User: Which surface of the target does this binder cover? The target is a DUF6884 domain-containing protein from Bacillales, and the binder is a 66-residue minibinder.

Target: MYALISCTKLKQDKACLAREMYLKSTLFSKAVRYIELKGYDDWFILSAKYGLLNKDEVIEPYDVTLNNMKSAEKKEWSRKVADQIQSLKLKNVDFYAGANYREHLLPLLDAQGVKFNVPLLGKGIGEQLQFYTRQMK

Starting binder: NHINVITPENLQILREMAQEFDSFEDMFNDAQKFFFSGIKDKDIRARELIKLEKNVRIEFYRFFAQ

This is the structural model for those sequences.
Amino acid sequence: MYALISCTKLKQDKACLAREMYLKSTLFSKAVRYIELKGYDDWFILSAKYGLLNKDEVIEPYDVTLNNMKSAEKKEWSRKVADQIQSLKLKNVDFYAGANYREHLLPLLDAQGVKFNVPLLGKGIGEQLQFYTRQMK
Amino acid sequence: NHINVITPENLQILREMAQEFDSFEDMFNDAQKFFFSGIKDKDIRARELIKLEKNVRIEFYRFFAQ
Repeated sequence: MYALISCTKLKQDKACLAREMYLKSTLFSKAVRYIELKGYDDWFILSAKYGLLNKDEVIEPYDVTLNNMKSAEKKEWSRKVADQIQSLKLKNVDFYAGANYREHLLPLLDAQGVKFNVPLLGKGIGEQLQFYTRQMK
Repeated sequence: NHINVITPENLQILREMAQEFDSFEDMFNDAQKFFFSGIKDKDIRARELIKLEKNVRIEFYRFFAQ
């Protein structure tokens, strides 16, 4: 069981580990803490620039965001990520990522026989922040 | 009625939300979904909506000020 967490627009200003790059975001920080308490086998970052990103890779800050991509670009990004998931043989994944990250990716994973869930499906950003905060009490 | 959507907890959530949105409208819509889901009275919603919009605007534009 693996968790996939989306990157954020707030980034560190220098090269660092991927798991550190997005820690200026309170949403990302709370999600990572929750995911690590849940006991997944591993977790990966859904990066607008790098696709499926290993949390221990050293990366440079970047400005590319998925929210600004056209539909064709999001489809291309989704194919890249699906190929990476298949290469790593991830068979069961939980998404901690918004609809822009999932919309073209989930049909590809379904076609590959990868099981997926969206544990916080239907929650807006405020609801997610409240959920994470209350889980850590 | 003593309903008040701007509590210390909710103000902190608004501060955390602001960094995740590209527009005031998107943030305001998300905040409405979050804070007003259990409030059906039209007069209460109208009153509290004015307060919510003011606070969302403050927190959203805080990140665009140096």

Expert: It covers a patch formed by the target's Lys9 and Leu10, the stretch from Ser25 to Lys30, and a loop running into a helix from Gly122 to Gln130. The binder meets it with its first two helices and the loop between them. All structures and binding outcomes here are computed, with nothing measured experimentally. Each design is built on and compared with the baseline, meaning the best design so far.

User: Does Q19L/K33Y impair binding to the target?

Expert: No, predicted binding is left intact. In helix 1, Leu19 still rests against target Leu10 but cannot make glutamine's hydrogen bond to the Thr26 backbone. In helix 2, Tyr33 keeps lysine's bond to the backbone of target Gly122 and loses the salt bridge to Glu127. Those losses seem affordable, and the starting binder remains the baseline.

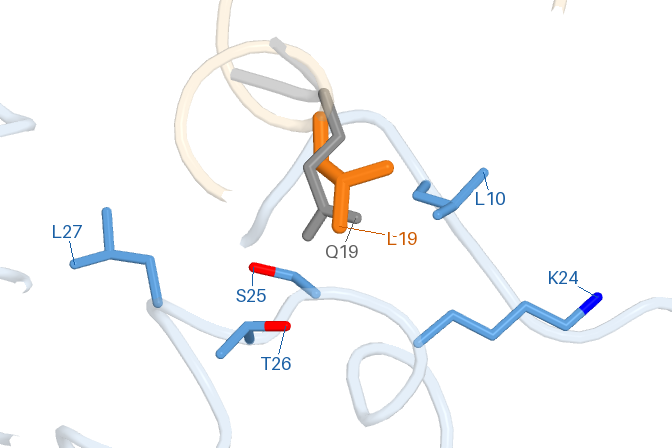
Q19L near target Leu10 and Thr26, with the old side chain gray, the new one orange and target residues blue. Here and below, any dashes link polar atoms that lie close in one sampled model; the description keeps to bonds found in a majority of the models.

User: Does F34T give better affinity than the baseline has?

Expert: No, predicted affinity is far poorer. Phe34 in helix 2 lies against target Gly126, Glu127 and Gln130, whereas the threonine design cannot be placed reliably on the target. This baseline may depend on the ring's broad surface.

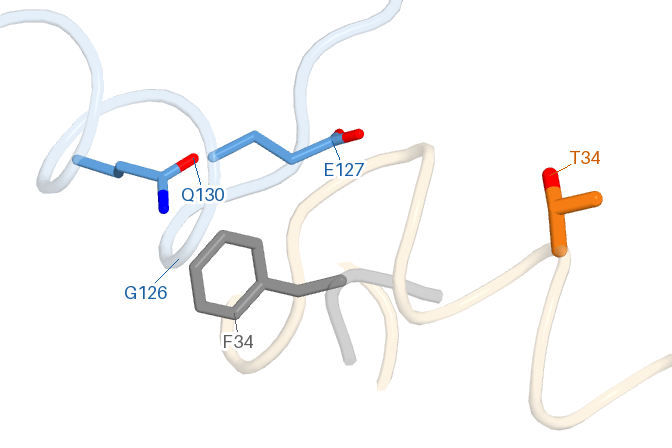
F34T laid onto the earlier design's pose, beside target Gly126, Glu127 and Gln130.

User: Quick question: does E16D/K33T make it bind better?

Expert: No, modelled binding stays about the same. In helix 1, the shorter Asp16 still touches target Thr26 and Leu129 but loses the salt bridge to Lys30. Thr33 gives up the bond to target Gly122 and only grazes Glu127. New contacts, from binder Ile13 to target Leu129 and binder Gln19 to target Ser25, may compensate. Neither substitution is kept.

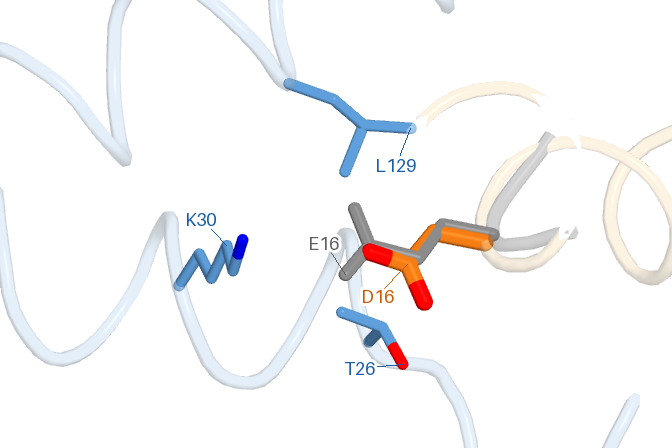
E16D with target Thr26, Lys30 and Leu129.

User: Would D30N help or hurt the interaction?

Expert: It is predicted to hurt. Asp30 in helix 2 sits against target Gly124 and Ile125 and hydrogen bonds to the backbone of Ile125 and Gly126. Asn30 holds no lasting contact, and binder Lys33 loses its hydrogen bond and salt bridge, although Gln19 gains a bond to target Thr26. A target helix begins here, and its exposed backbone NH groups probably favor a negative charge over a neutral amide.

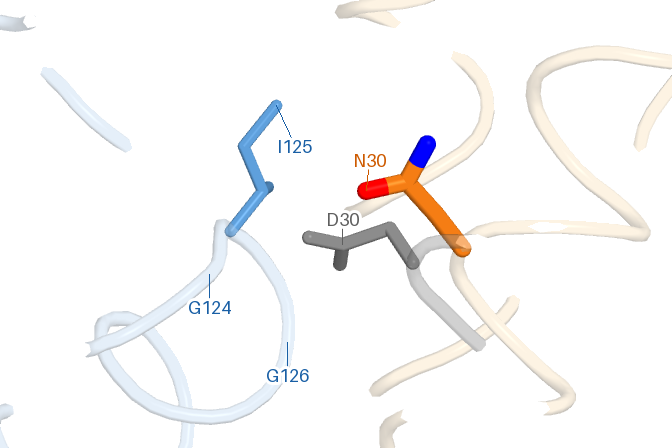
D30N with target Gly124, Ile125 and Gly126.

User: I need a binder at least as good as the baseline. Does E20D clear that bar?

Expert: No, it is expected to fall short. Glu20 in helix 1 hydrogen bonds to target Ser25 and lies against Leu27 and Ile125. Asp20 keeps only the Ile125 contact, and binder Lys33 loses its salt bridge. The charge is unchanged, so the likely problem is reach, aspartate being one carbon shorter.

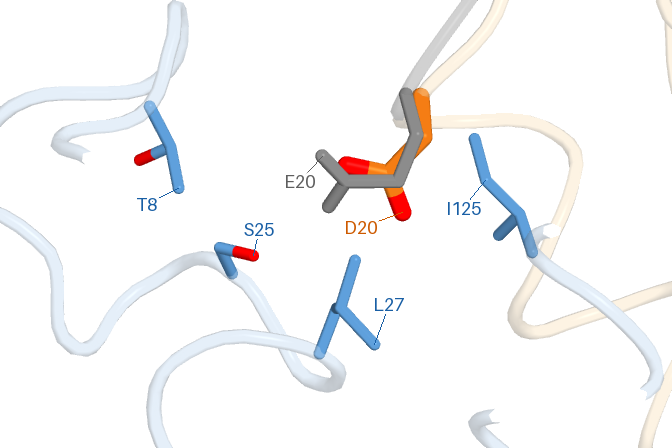
E20D with target Ser25, Leu27 and Ile125.

User: Should E9Y/D30Y be considered a gain-of-binding design?

Expert: No, it loses predicted binding. In helix 1, Tyr9 settles against target Gln130, which Glu9 only brushes. Tyr30 keeps the backbone bonds to target Ile125 and Gly126 but loses aspartate's packing. Binder Met17 also leaves target Gly126 and Lys33 loses its polar contacts, while Ile13 gains target Leu129. Losing the small, charged Asp30 is a plausible cause, but the two substitutions are not separated.

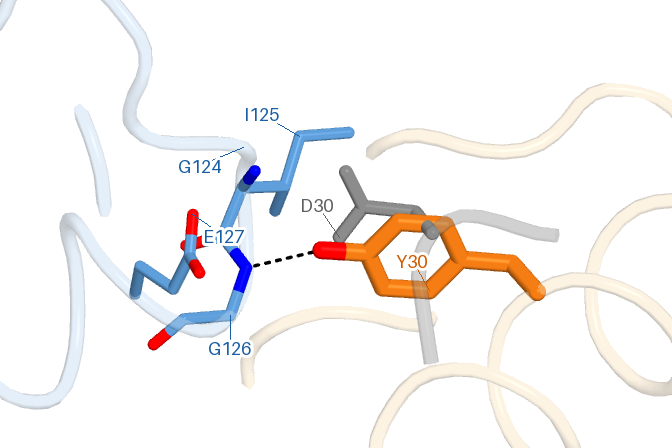
D30Y with target Gly124 through Glu127.

User: Does F64L impair binding?

Expert: No, it improves predicted binding and joins the baseline. Neither phenylalanine nor leucine at this helix 3 position keeps contact with the target, and binder Lys33 loses its salt bridge to target Glu127, so the contacts do not explain the gain.

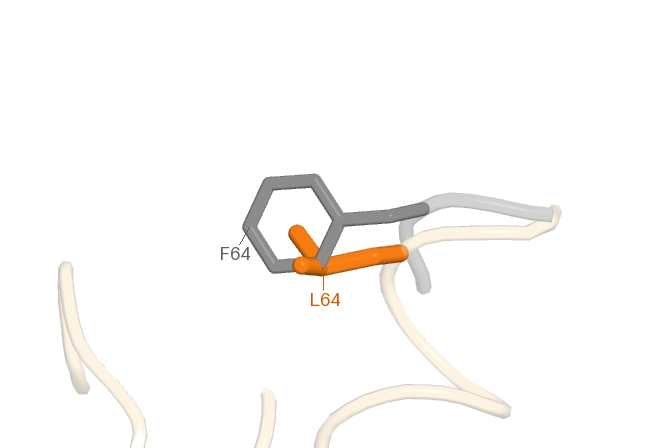
F64L, with no target residue close enough to draw.

User: Does F36L give better affinity than this new baseline?

Expert: Yes, computed affinity is better, so the baseline now carries F36L/F64L. Position 36 in helix 2 has no stable target contact before or after. Leucine might suit the packing of the binder's own helices, but that is conjecture.

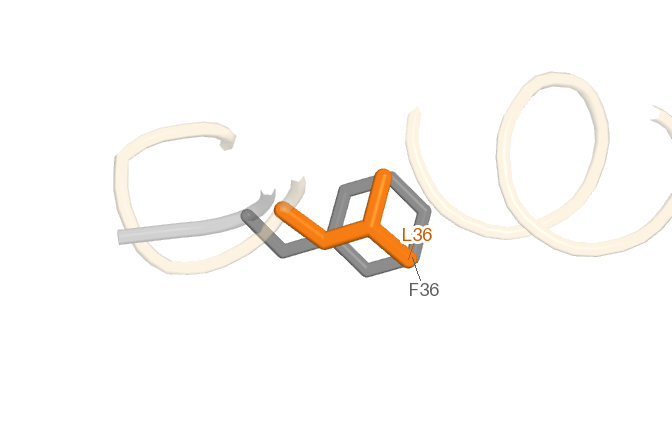
F36L, with no target residue near enough to show.

User: Quick question: does F34T make this baseline bind better?

Expert: No, it is predicted to bind far worse. Once again, removing the ring that covers target Gly126, Glu127 and Gln130 leaves no dependable binding arrangement. The two new leucines do not make up for it.

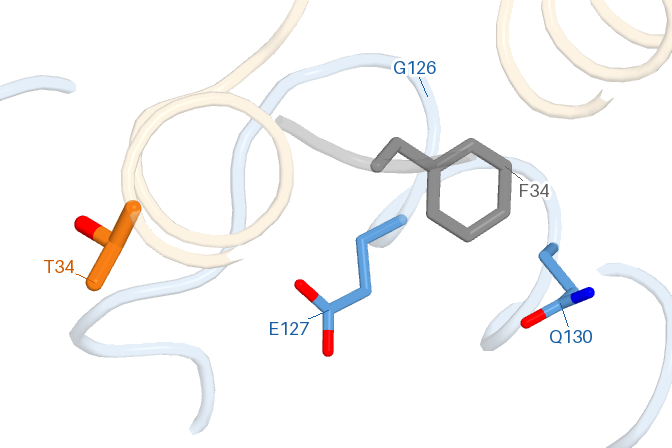
F34T overlaid on the earlier design's pose, with target Gly126, Glu127 and Gln130.

User: Would F34N help or hurt?

Expert: It hurts badly in the predictions. Phenylalanine's contacts with the target helix give way to a complex too uncertain to interpret. Like threonine, asparagine is small and polar, and it apparently cannot stand in for the ring in this baseline.

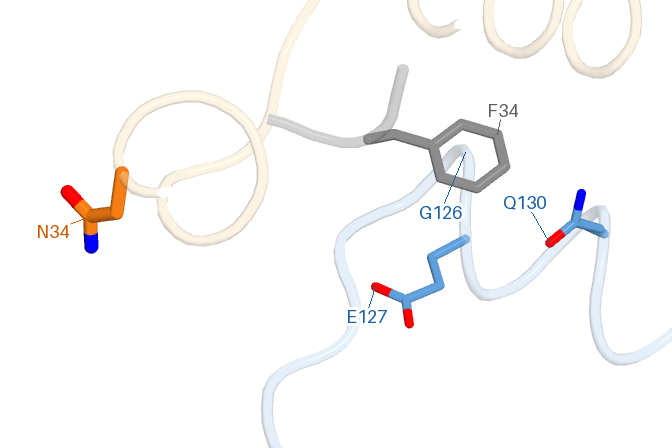
F34N laid onto the earlier design's pose, near target Gly126, Glu127 and Gln130.

User: I need something no weaker than the baseline. Does N29A qualify?

Expert: Yes, it matches the baseline's predicted binding. Neither Asn29 nor Ala29, in helix 2, makes a persistent target contact. Alanine generally favors helices, but it brings no clear benefit here and the baseline stays unchanged.

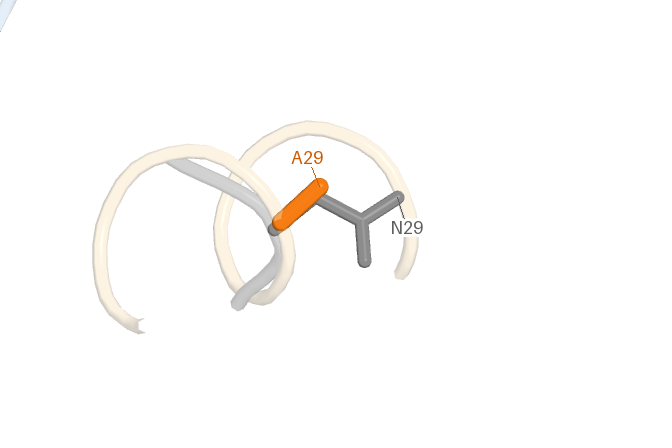
N29A, with no target residue within drawing range.

User: Should N29A/F34T count as a gain-of-binding design?

Expert: Yes, it gains predicted binding, and both substitutions join the baseline. Thr34 touches target Gly126, Glu127 and Gln130 as phenylalanine does, and adds a hydrogen bond to the Glu127 backbone. Binder Lys33 regains its packing and salt bridge with that glutamate, while Ala29 stays out of steady contact.

On the same baseline, N29A alone is neutral and F34T alone is very damaging, so the gain belongs to the pair. Perhaps alanine steadies helix 2 enough for threonine to form its bond.

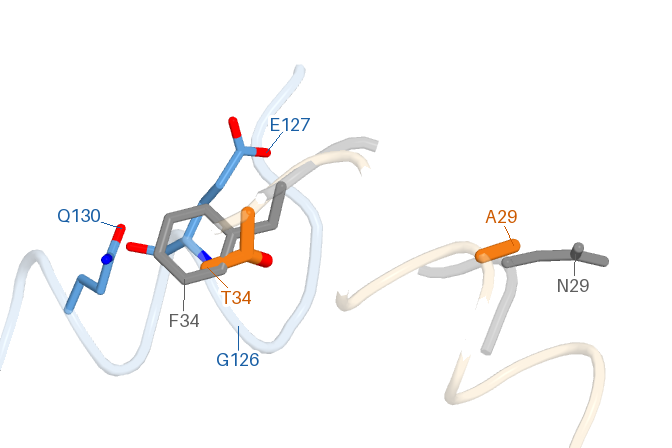
N29A/F34T with target Gly126, Glu127 and Gln130.

User: Does E48Q/N55Y impair binding?

Expert: No, modelled binding is preserved. Both positions lie in helix 3 and engage the target neither before nor after, which may be why removing a charge and adding a ring matters little. The pair is not carried forward.

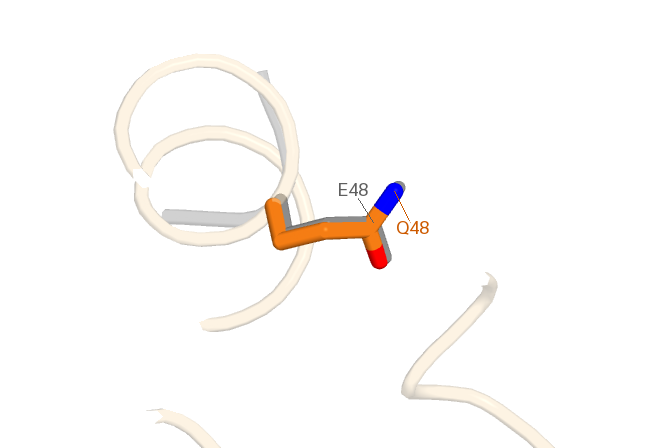
E48Q, with no target residue close enough to appear.

User: Does K33R give better affinity than the baseline?

Expert: No, predicted affinity is about equal, so lysine stays. Arginine is also long and positive, and it reproduces the hydrogen bond to the target's Gly122 backbone and the salt bridge with Glu127. Binder Asp30 loses its contact with target Gly124 at no evident cost.

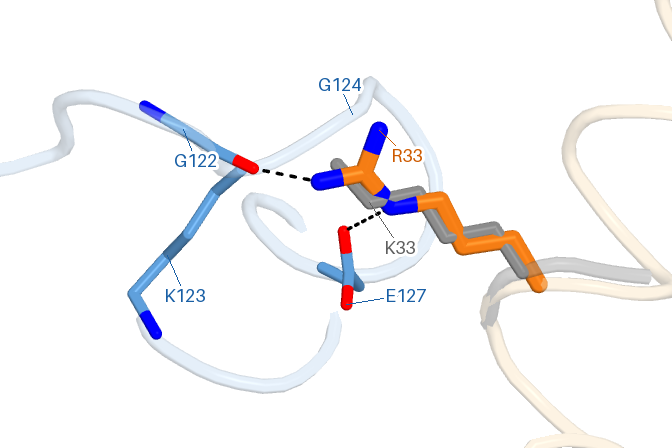
K33R with target Gly122, Lys123, Gly124 and Glu127.

User: Quick question: does I13V improve binding?

Expert: No, computed binding stays about the same. Ile13 in helix 1 rests on target Leu129 and Gln130, while the smaller valine touches Gly126 instead. Either branched hydrophobic residue seems to serve, and the baseline keeps isoleucine.

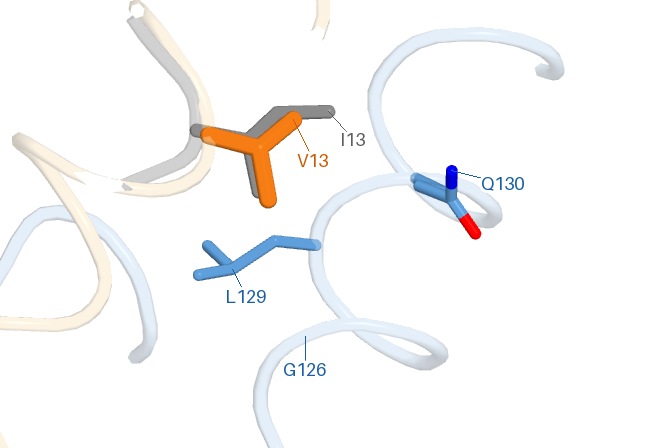
I13V with target Gly126, Leu129 and Gln130.

User: Would I13K help or hurt the interaction?

Expert: It is expected to hurt. Lys13 still reaches target Leu129 and Gln130, but binder Glu16 loses its contact with Leu129. A charged group probably suits the surroundings of that leucine less well than isoleucine or valine does.

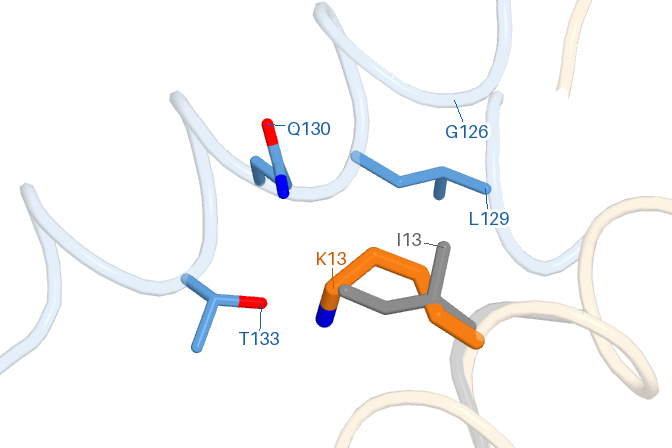
I13K with target Leu129, Gln130 and Thr133.

User: I need to at least equal the baseline. Does E9L/F21R clear that bar?

Expert: Yes, it is a predicted match, though it does not replace the baseline. Leu9 trades glutamate's salt bridge with target Lys137 for a glancing contact with Thr133. In the binder's loop, Arg21 leans on target Ile125 as Phe21 does, plausibly through the hydrocarbon part of its side chain. Binder Asp30 loses its contact with target Gly124.

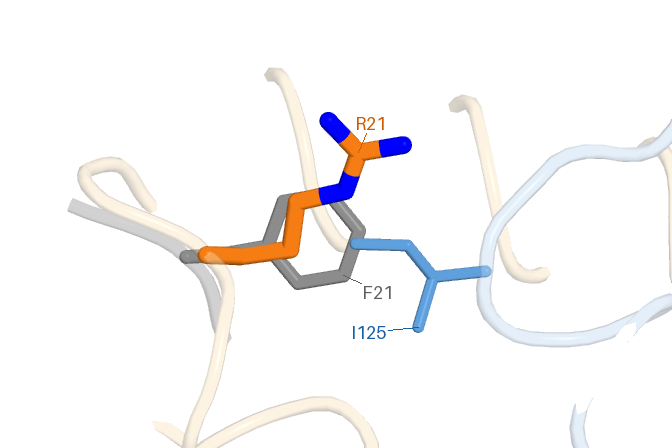
F21R with target Ile125.

User: Should D30I be considered a gain-of-binding design?

Expert: No, it suffers a large predicted loss. Ile30 only skims target Ile125 and Gly126, and its nonpolar side chain cannot accept their backbone hydrogen bonds as aspartate does, which likely drives the loss. Binder Lys33 also loses its packing on target Glu127, Thr34 its bond to that residue's backbone, and Phe63 its contact with target Leu10. A new salt bridge from binder Glu9 to target Arg134 does not compensate.

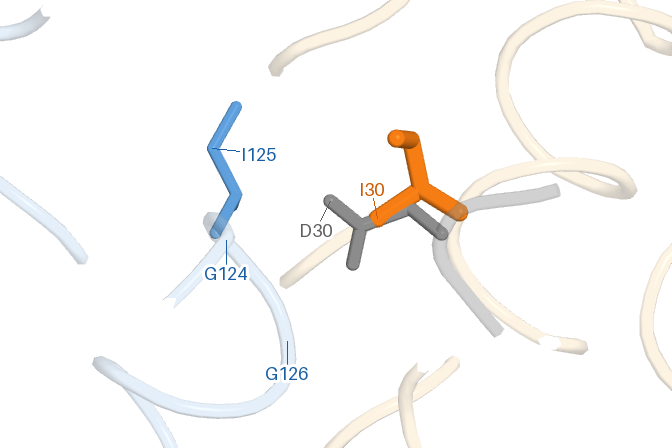
D30I with target Gly124, Ile125 and Gly126.

User: Which design comes out best overall?

Expert: The one carrying N29A/F34T/F36L/F64L. It is predicted to bind far better than the starting binder, with a confidently modelled interface. Of its four new residues, only Thr34 is in steady contact with the target.

Final binder: NHINVITPENLQILREMAQEFDSFEDMFADAQKTFLSGIKDKDIRARELIKLEKNVRIEFYRFLAQ

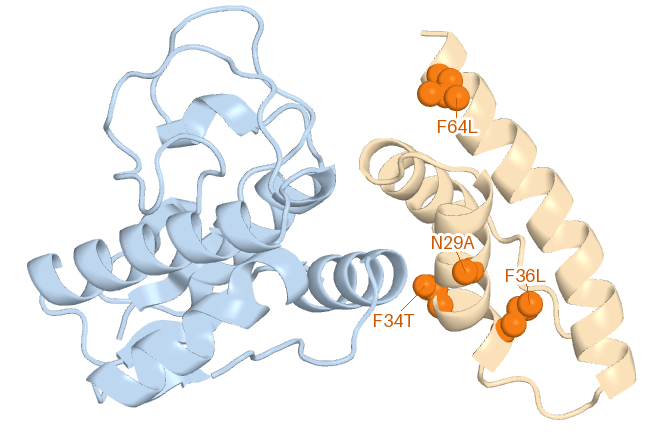
The whole final complex, with the target pale blue, the binder pale orange and side chains that differ from the start as orange spheres.

User: What does this target want from a binder?

Expert: The predictions favor aspartate at binder position 30, facing the backbone of target Ile125 and Gly126, and glutamate at 20, long enough to reach target Ser25 and Leu27. They favor a branched hydrophobic residue at 13. Position 34 needs to lie against the target helix, using phenylalanine or, better, threonine paired with Ala29. Away from the interface, leucine is preferred to phenylalanine at 36 and 64.

Binder positions 9, 16, 19, 21 and 33 look more forgiving, though mostly on the evidence of paired substitutions, and several salt bridges can go without a net predicted cost. The changes to avoid are replacing Asp30, even with asparagine, shortening Glu20, putting lysine at 13, and placing a small polar residue at 34 on its own.